Residue replacements in a nanobody modelled against GMP synthase

The target is the glutamine amidotransferase type-1 domain of GMP synthase [glutamine-hydrolyzing] from Bordetella avium.

Target sequence: RILILDYGSQVTQLIARRVREAGVYSEIHPGDVDDAFIREQAAQGLKGVILSGSHASAYEEGSMRVPAAVFELGLPVLGICYGMQAMALQLGGKVSFSDHREFGYAEIVAQGGTKLLSGLADFQNDAGQDVLKVWMSHGDKVTELPPGFSLMASTPSCPIAAMADESRGYYAVQFHPEVTHTVQGKALFSRFVREICGCEGD

Starting nanobody (the binder), numbered sequentially: EVQLVESGGGLVQAGGSLRLSCAASGSTSSIELTGWYRQAPGKQRVVVASIDDDGYTYYSNSVKGRFTISRDNAKNTVYLQMNSLKPEDTAVYYCWLVKKTGTFYWGQGTQVTVSS

Modelled complex:
Amino acid sequence: RILILDYGSQVTQLIARRVREAGVYSEIHPGDVDDAFIREQAAQGLKGVILSGSHASAYEEGSMRVPAAVFELGLPVLGICYGMQAMALQLGGKVSFSDHREFGYAEIVAQGGTKLLSGLADFQNDAGQDVLKVWMSHGDKVTELPPGFSLMASTPSCPIAAMADESRGYYAVQFHPEVTHTVQGKALFSRFVREICGCEGD
Amino acid sequence: EVQLVESGGGLVQAGGSLRLSCAASGSTSSIELTGWYRQAPGKQRVVVASIDDDGYTYYSNSVKGRFTISRDNAKNTVYLQMNSLKPEDTAVYYCWLVKKTGTFYWGQGTQVTVSS
Repeated sequence: RILILDYGSQVTQLIARRVREAGVYSEIHPGDVDDAFIREQAAQGLKGVILSGSHASAYEEGSMRVPAAVFELGLPVLGICYGMQAMALQLGGKVSFSDHREFGYAEIVAQGGTKLLSGLADFQNDAGQDVLKVWMSHGDKVTELPPGFSLMASTPSCPIAAMADESRGYYAVQFHPEVTHTVQGKALFSRFVREICGCEGD
Repeated sequence: EVQLVESGGGLVQAGGSLRLSCAASGSTSSIELTGWYRQAPGKQRVVVASIDDDGYTYYSNSVKGRFTISRDNAKNTVYLQMNSLKPEDTAVYYCWLVKKTGTFYWGQGTQVTVSS
């Protein structure tokens, strides 16, 4: 089972669809569920957590925060867009407000050889670097990695486009793998839920 | 191109029901997800419900058990049945959809007002 925490994205249900396409069961719940709910899910065999995007800024007063218990379970976590930003802030990184909204196709340079992105390149650029074609939709961006995290992908306009702490199984991406404009999105979700979380089609 | 037209809004007493309709016209093939969001004056938009092309549904916690989303593919229309309405449900309700290509479309909205 995968738990999807919803922070108000119109496309949160597409996350569930991509997980279902990988043959894995998931449930969508409000992003502000209490810690007791999270611990109960863990007791019932939860294998991982996905944090959705949002239209809200991570710094906005009244924005939903990730329940602290999510980071206390020892389970893998994947943060998407807002979920990446919330993960970064709550784990000791930095997010900056930006008046330059990035929207549309982008090409990110993958690095670090992580379980999530290794071998998923759509092509190599002229410098021989692995590149993925992704969909970006954000204003804010992570500007400092949390302790323990390494850079997983970058663009010139978004230097921290993805980050990981593989020792804890934490992954985060600023792009939207749940939409079809992110070409390798289905493969990314399959790796997270099946290989990283260890789900076997249940 | 897709055009979305919402209808069925209006004034209703608390405890009452309304059914919203969202009719899609134009290039309506390959729709992946259709849904509703609402926005009250001075508030952020919030997702209400959605339904994908396989019929899987999602409801926000505030409407779960009271609202039902459904689809009539023959009419290219999505419905939101709203029962047990509360004054807190007062908002402009917007239909939206996303095609498998990733393109989003939105309607112009319909006002729902629930009097106490």

All structures and effects described here come from computation, and none has been measured in the laboratory.

The first mutant has proline in place of Lys100 in the binder's CDR3, and it underperforms the starting design in silico. The backbone hydrogen bond to target Thr180 survives, and a positive charge near target Arg17 is removed. However, binder Asp52 loses its salt bridge to that arginine, perhaps an indirect effect of stiffening the loop. The starting design remains the parent, the best design so far, on which the next mutant is built.

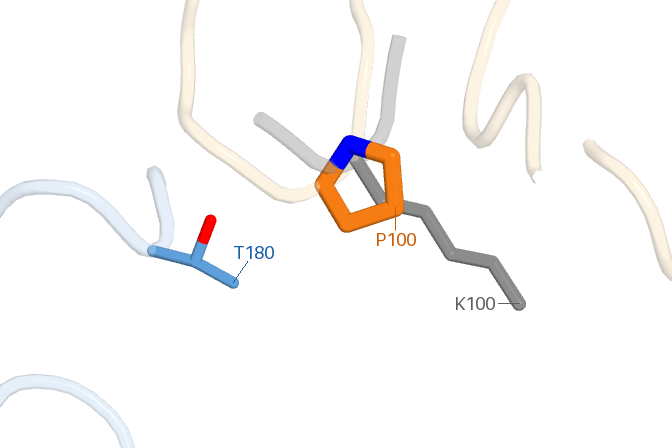
Proline in place of Lys100 beside target Thr180, with the old side chain gray, the new one orange and target residues blue. Dashes in these pictures mark polar contacts in a single prediction; the text counts only contacts that most of the models share.

Threonine in place of Leu33 (CDR1), together with glycine in place of Tyr56 (CDR2), is computed to be strongly unfavorable. In the parent, Leu33 rests against target Gln13 and Leu14, while Tyr56 lies against target Arg20 and makes a backbone hydrogen bond to Gln13. The mutant cannot be placed reliably on the target, so neither replacement can be singled out.

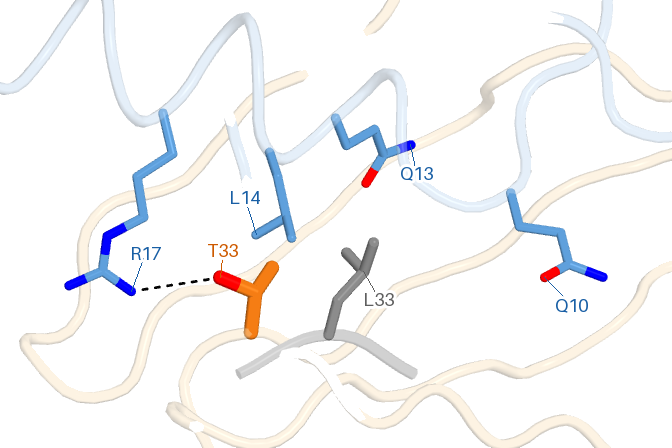
Threonine in place of Leu33, with target Gln10, Gln13, Leu14 and Arg17.

With histidine in place of Gly102 in CDR3, the nanobody is less likely to bind, by the model. The glycine only grazes target Thr180 and His181, whereas the histidine reaches target Val11, Trp135 and Val179. Meanwhile, binder Glu32 loses its packing and salt bridge with target Arg17, suggesting that the added bulk is accommodated at a cost elsewhere.

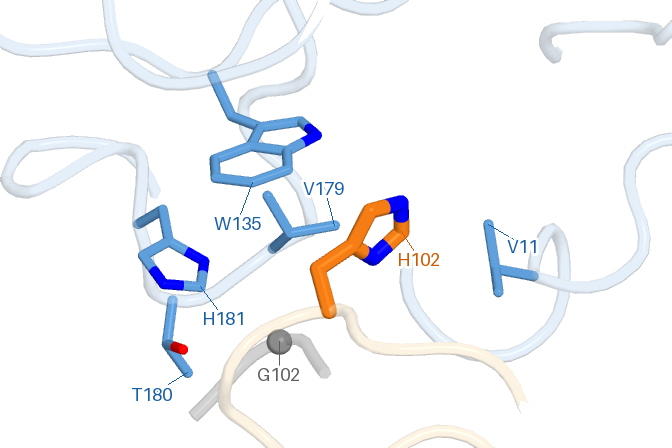
Histidine in place of Gly102, with target Val11, Trp135, Val179, Thr180 and His181.

A mutant carrying histidine in place of Tyr58 in CDR2 outperforms the parent in silico. Both rings donate a hydrogen bond to target Asp6 and sit against target Gln13 and Ile28. The smaller ring may suit the acidic partner better, but the unchanged contacts do not explain the gain. This mutant becomes the parent.

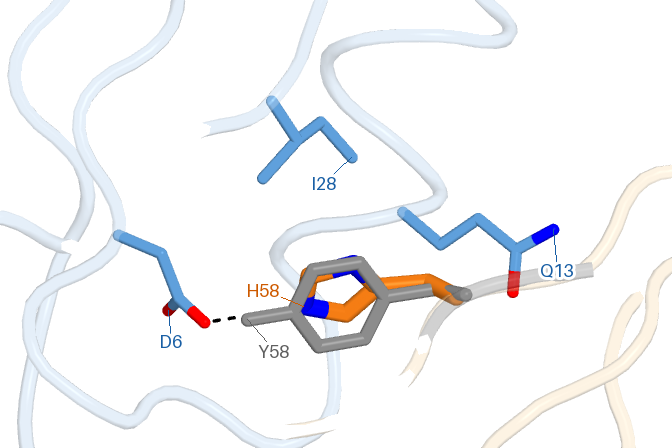
Histidine in place of Tyr58, with target Asp6, Gln13 and Ile28.

Alanine in place of Leu33 is expected to give a weaker binder. The methyl group keeps no stable hold on the target, where leucine covered Gln13 and Leu14, and the nanobody shifts. Its CDR3 picks up contacts, but framework residues Gln44 and Val47 let go of target Glu60 and Gln10, respectively. Leucine appears to help seat the whole binder, and it is retained.

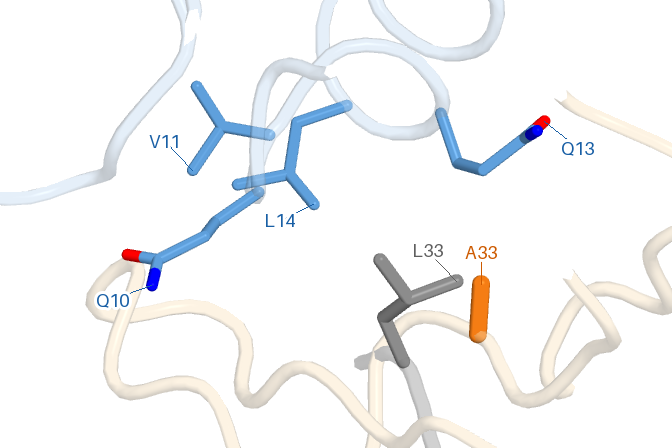
Alanine in place of Leu33, with target Gln10, Val11, Gln13 and Leu14.

The next mutant combines leucine in place of Asp52 (CDR2) with aspartate in place of Thr101 (CDR3), and is far more likely to bind, by the model. Position 52 trades salt bridges with target Arg17 and Arg20 for packing against target Gln13 and Arg17. Position 101 keeps its backbone hydrogen bond to target His181. Binder Ser50 gains a backbone hydrogen bond to Gln13, and binder Lys100 no longer lies near the like charge of Arg17. Leucine may fit the nonpolar stems of these target side chains while neighboring binder acids still pair with Arg17, although the two replacements cannot be credited separately. Both pass into the new parent.

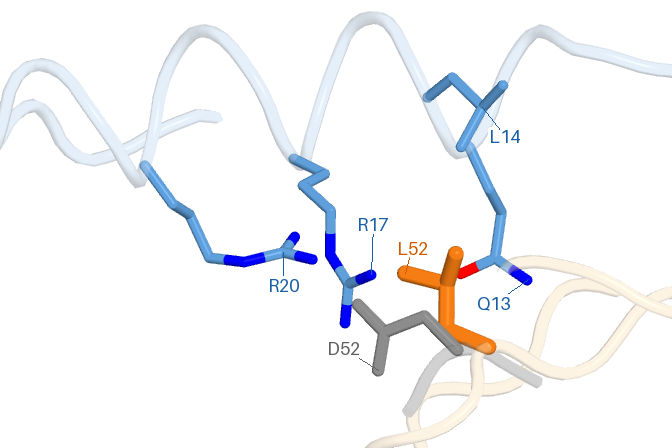
Leucine in place of Asp52, with target Gln13, Leu14, Arg17 and Arg20.

Tryptophan in place of Asp54 in CDR2 is computed to be highly unfavorable. The indole lies against target Arg17 and Arg20 but cannot reproduce the aspartate's salt bridge to Arg17. Binder Tyr56 also loses contact with Arg20, and binder Asp101 loses its bond to target His181. At this position, a negative charge seems more useful than a large aromatic surface.

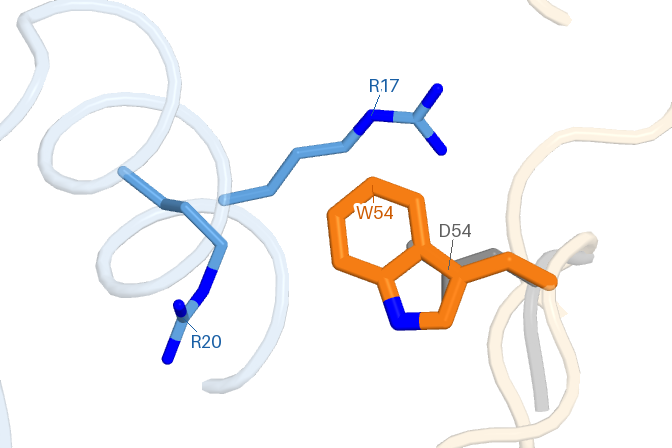
Tryptophan in place of Asp54, with target Arg17 and Arg20.

When CDR3 has aspartate in place of Val98, the mutant underperforms by a wide margin in silico. The valine makes only marginal contact with target Val11, and the aspartate merely brushes target Gln10 and Val11. Binder Phe104, however, no longer sits against Val11. An unpaired charge probably disturbs this small hydrophobic patch.

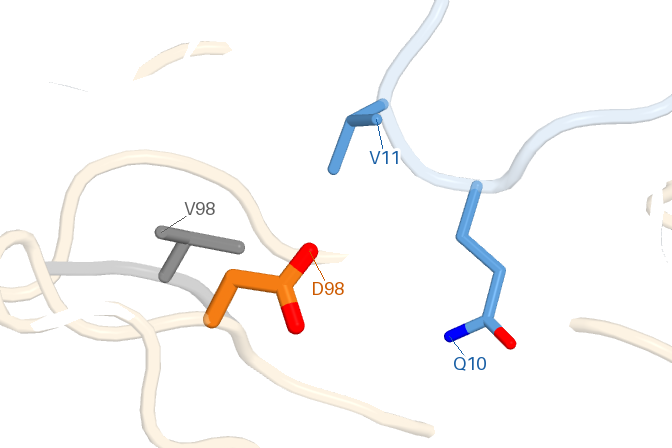
Aspartate in place of Val98, with target Gln10 and Val11.

Glycine in place of Leu33 yields what is expected to be a much weaker binder. In the current parent the leucine lies against target Val11 and Leu14, and glycine offers no lasting contact. The nanobody shifts again, forming some new contacts but losing those of its Arg45 and Val47 with target Gln10 and of its Gln44 with target Glu60. As with alanine, the result points to a need for hydrophobic bulk here.

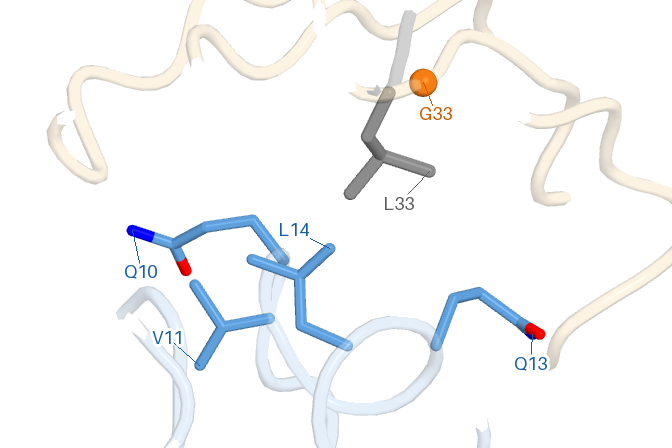
Glycine in place of Leu33, with target Gln10, Val11, Gln13 and Leu14.

Valine in place of Tyr56 is computed to be essentially neutral. Contact between the ring and target Arg20 disappears, while the backbone hydrogen bond to target Gln13 persists. The main chain may therefore matter more than the ring at this position. The parent keeps its tyrosine.

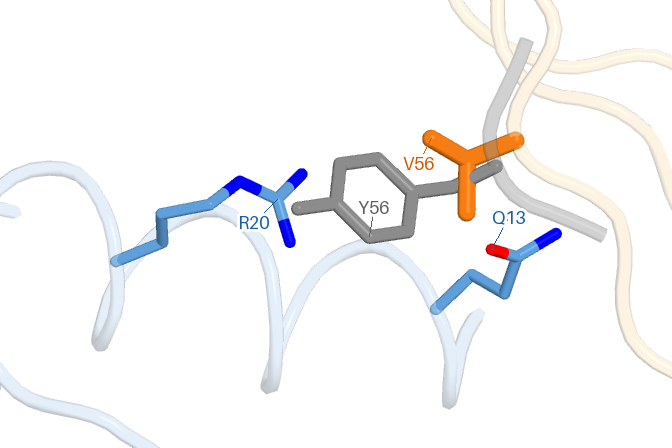
Valine in place of Tyr56, with target Gln13 and Arg20.

A mutant with glutamine in place of Thr103 in CDR3 performs on a par with the parent in silico. Either polar side chain only skims target His181, consistent with a peripheral position. The replacement is not carried forward.

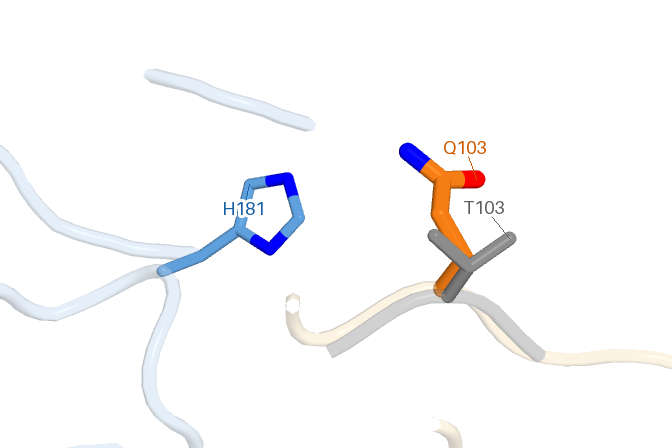
Glutamine in place of Thr103, with target His181.

Alanine in place of Leu52, paired with phenylalanine in place of Tyr56, makes the nanobody much less likely to bind, by the model. No dependable binding arrangement emerges, so new contacts cannot be described. Since position 56 tolerates valine, the likelier cause is the loss of leucine's packing against target Gln13 and Arg17, though this mutant does not isolate it.

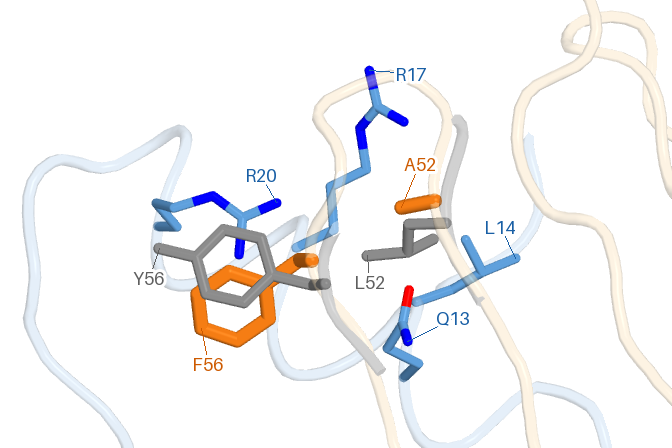
Alanine in place of Leu52 and phenylalanine in place of Tyr56, with target Gln13, Leu14, Arg17 and Arg20.

Aspartate in place of Leu52, with isoleucine in place of Val98, is computed to be very unfavorable. Asp52 recovers its salt bridges to target Arg17 and Arg20, and Ile98 only lightly meets target Val11 and Leu14. The binder loses the Ser50 backbone bond to target Gln13 and the Arg45 bond to target Gln10, and its Lys100 is again near Arg17. This supports a preference for leucine at position 52, but the isoleucine may also contribute.

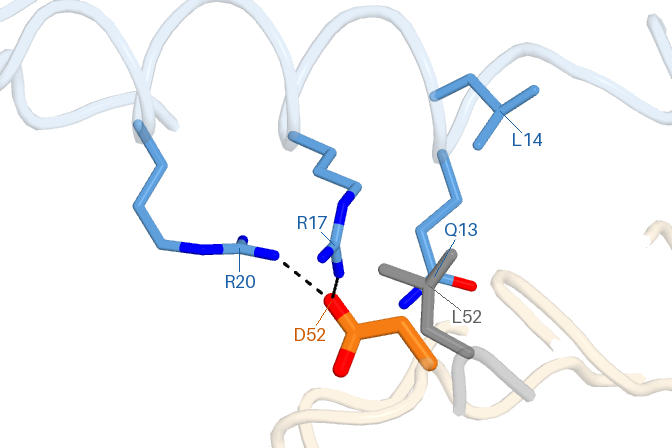
Aspartate in place of Leu52, with target Gln13, Leu14, Arg17 and Arg20.

The mutant with glutamate in place of Leu52 and aspartate in place of His58 greatly underperforms in silico. Its position on the target is too uncertain to interpret. Plausibly, glutamate substitutes poorly for leucine against target Gln13 and Arg17, and aspartate repels target Asp6, to which histidine was hydrogen-bonded. Either change could be responsible.

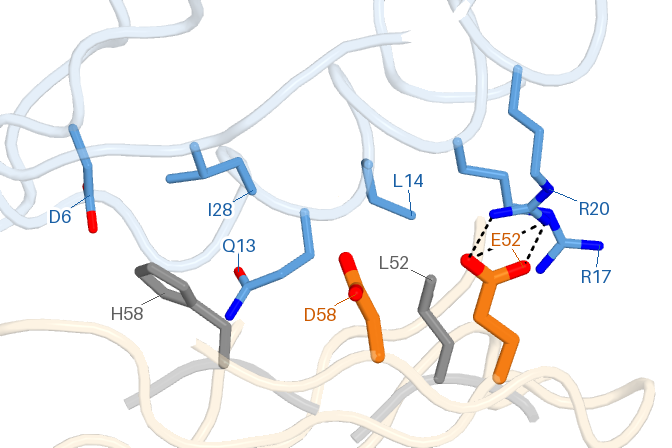
Glutamate in place of Leu52 and aspartate in place of His58, with target Asp6, Gln13, Leu14, Arg17, Arg20 and Ile28.

With phenylalanine in place of Trp96 in CDR3, a weaker binder is expected. The smaller ring still contacts target Gln10, but binder Arg45 loses its hydrogen bond to the same residue. The larger indole may help hold the glutamine where the framework can reach it.

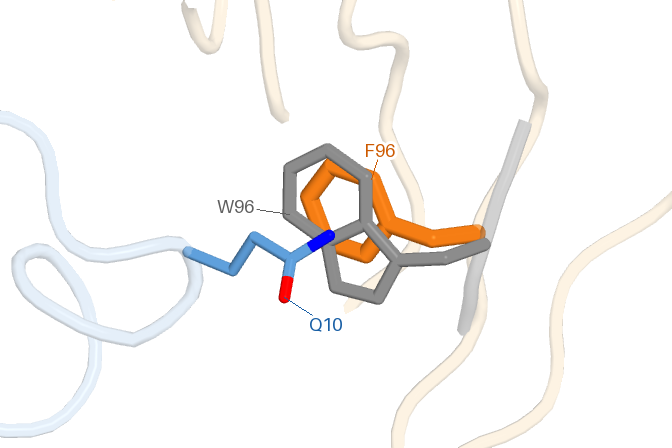
Phenylalanine in place of Trp96, with target Gln10.

Tyrosine in place of Glu32 (CDR1), alongside aspartate in place of Gly102, leaves the mutant far less likely to bind, by the model. Tyr32 keeps the packing against target Leu14 and Arg17 but exchanges salt bridges with target Arg17 and Arg18 for a hydrogen bond to Arg18. Gly102 already bonds through its backbone to target Thr180 and His181, and Asp102 hydrogen-bonds to both while adding packing that extends to target Val179. Elsewhere, binder Leu33 leaves Leu14 and binder Arg45 loses its bond to target Gln10. These losses may outweigh the additions, although the blame cannot be divided between the replacements.

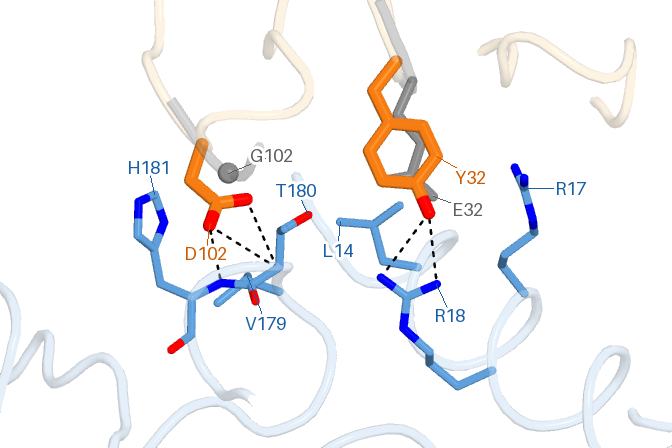
Tyrosine in place of Glu32 and aspartate in place of Gly102, with target Leu14, Arg17, Arg18, Val179, Thr180 and His181.

Glutamate in place of Tyr56 leaves predicted binding about the same. The backbone hydrogen bond to target Gln13 remains, and a salt bridge replaces the ring's contact with target Arg20. The new charge pair brings no net benefit, which again suggests that the side chain here is secondary. The parent is kept.

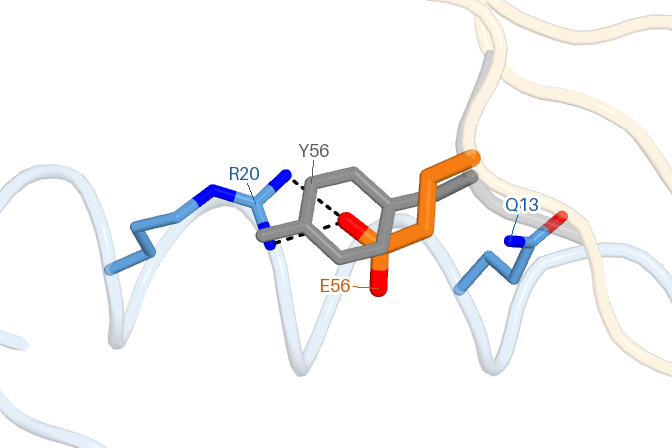
Glutamate in place of Tyr56, with target Gln13 and Arg20.

The best design overall carries Leu52, His58 and Asp101. It far outperforms the starting nanobody in silico, and its interface is predicted with moderate confidence.

Final sequence: EVQLVESGGGLVQAGGSLRLSCAASGSTSSIELTGWYRQAPGKQRVVVASILDDGYTHYSNSVKGRFTISRDNAKNTVYLQMNSLKPEDTAVYYCWLVKKDGTFYWGQGTQVTVSS

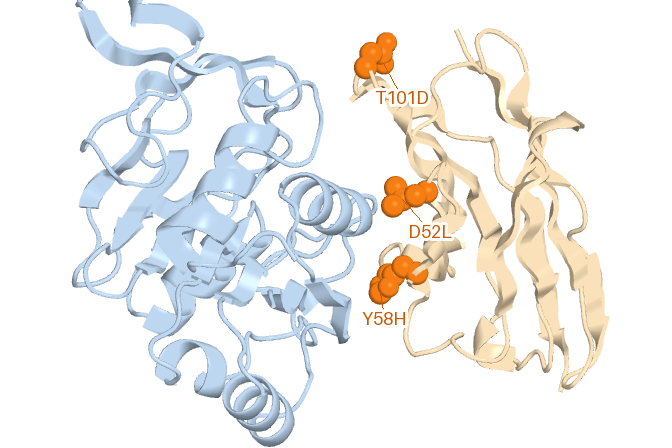
The final complex, with the target pale blue, the binder pale orange and side chains that differ from the start as orange spheres.

For this target, the predictions favor a binder that combines hydrophobic packing with well-placed acids. Leucines at binder positions 33 and 52 cover target Val11, Gln13, Leu14 and Arg17, while binder Glu32, Asp53 and Asp54 pair with Arg17, and Glu32 also with target Arg18. Histidine is preferred to tyrosine at binder position 58, facing target Asp6, and tryptophan to phenylalanine at position 96, beside target Gln10. Binder residues 100 to 102 meet target Thr180 and His181 through their backbone, with glycine favored at 102, and positions 56 and 103 show some latitude. The predictions argue against shrinking Leu33, putting proline at 100, tryptophan at 54 or aspartate at 98, and, less directly because other replacements were present, giving up Leu52 or Glu32.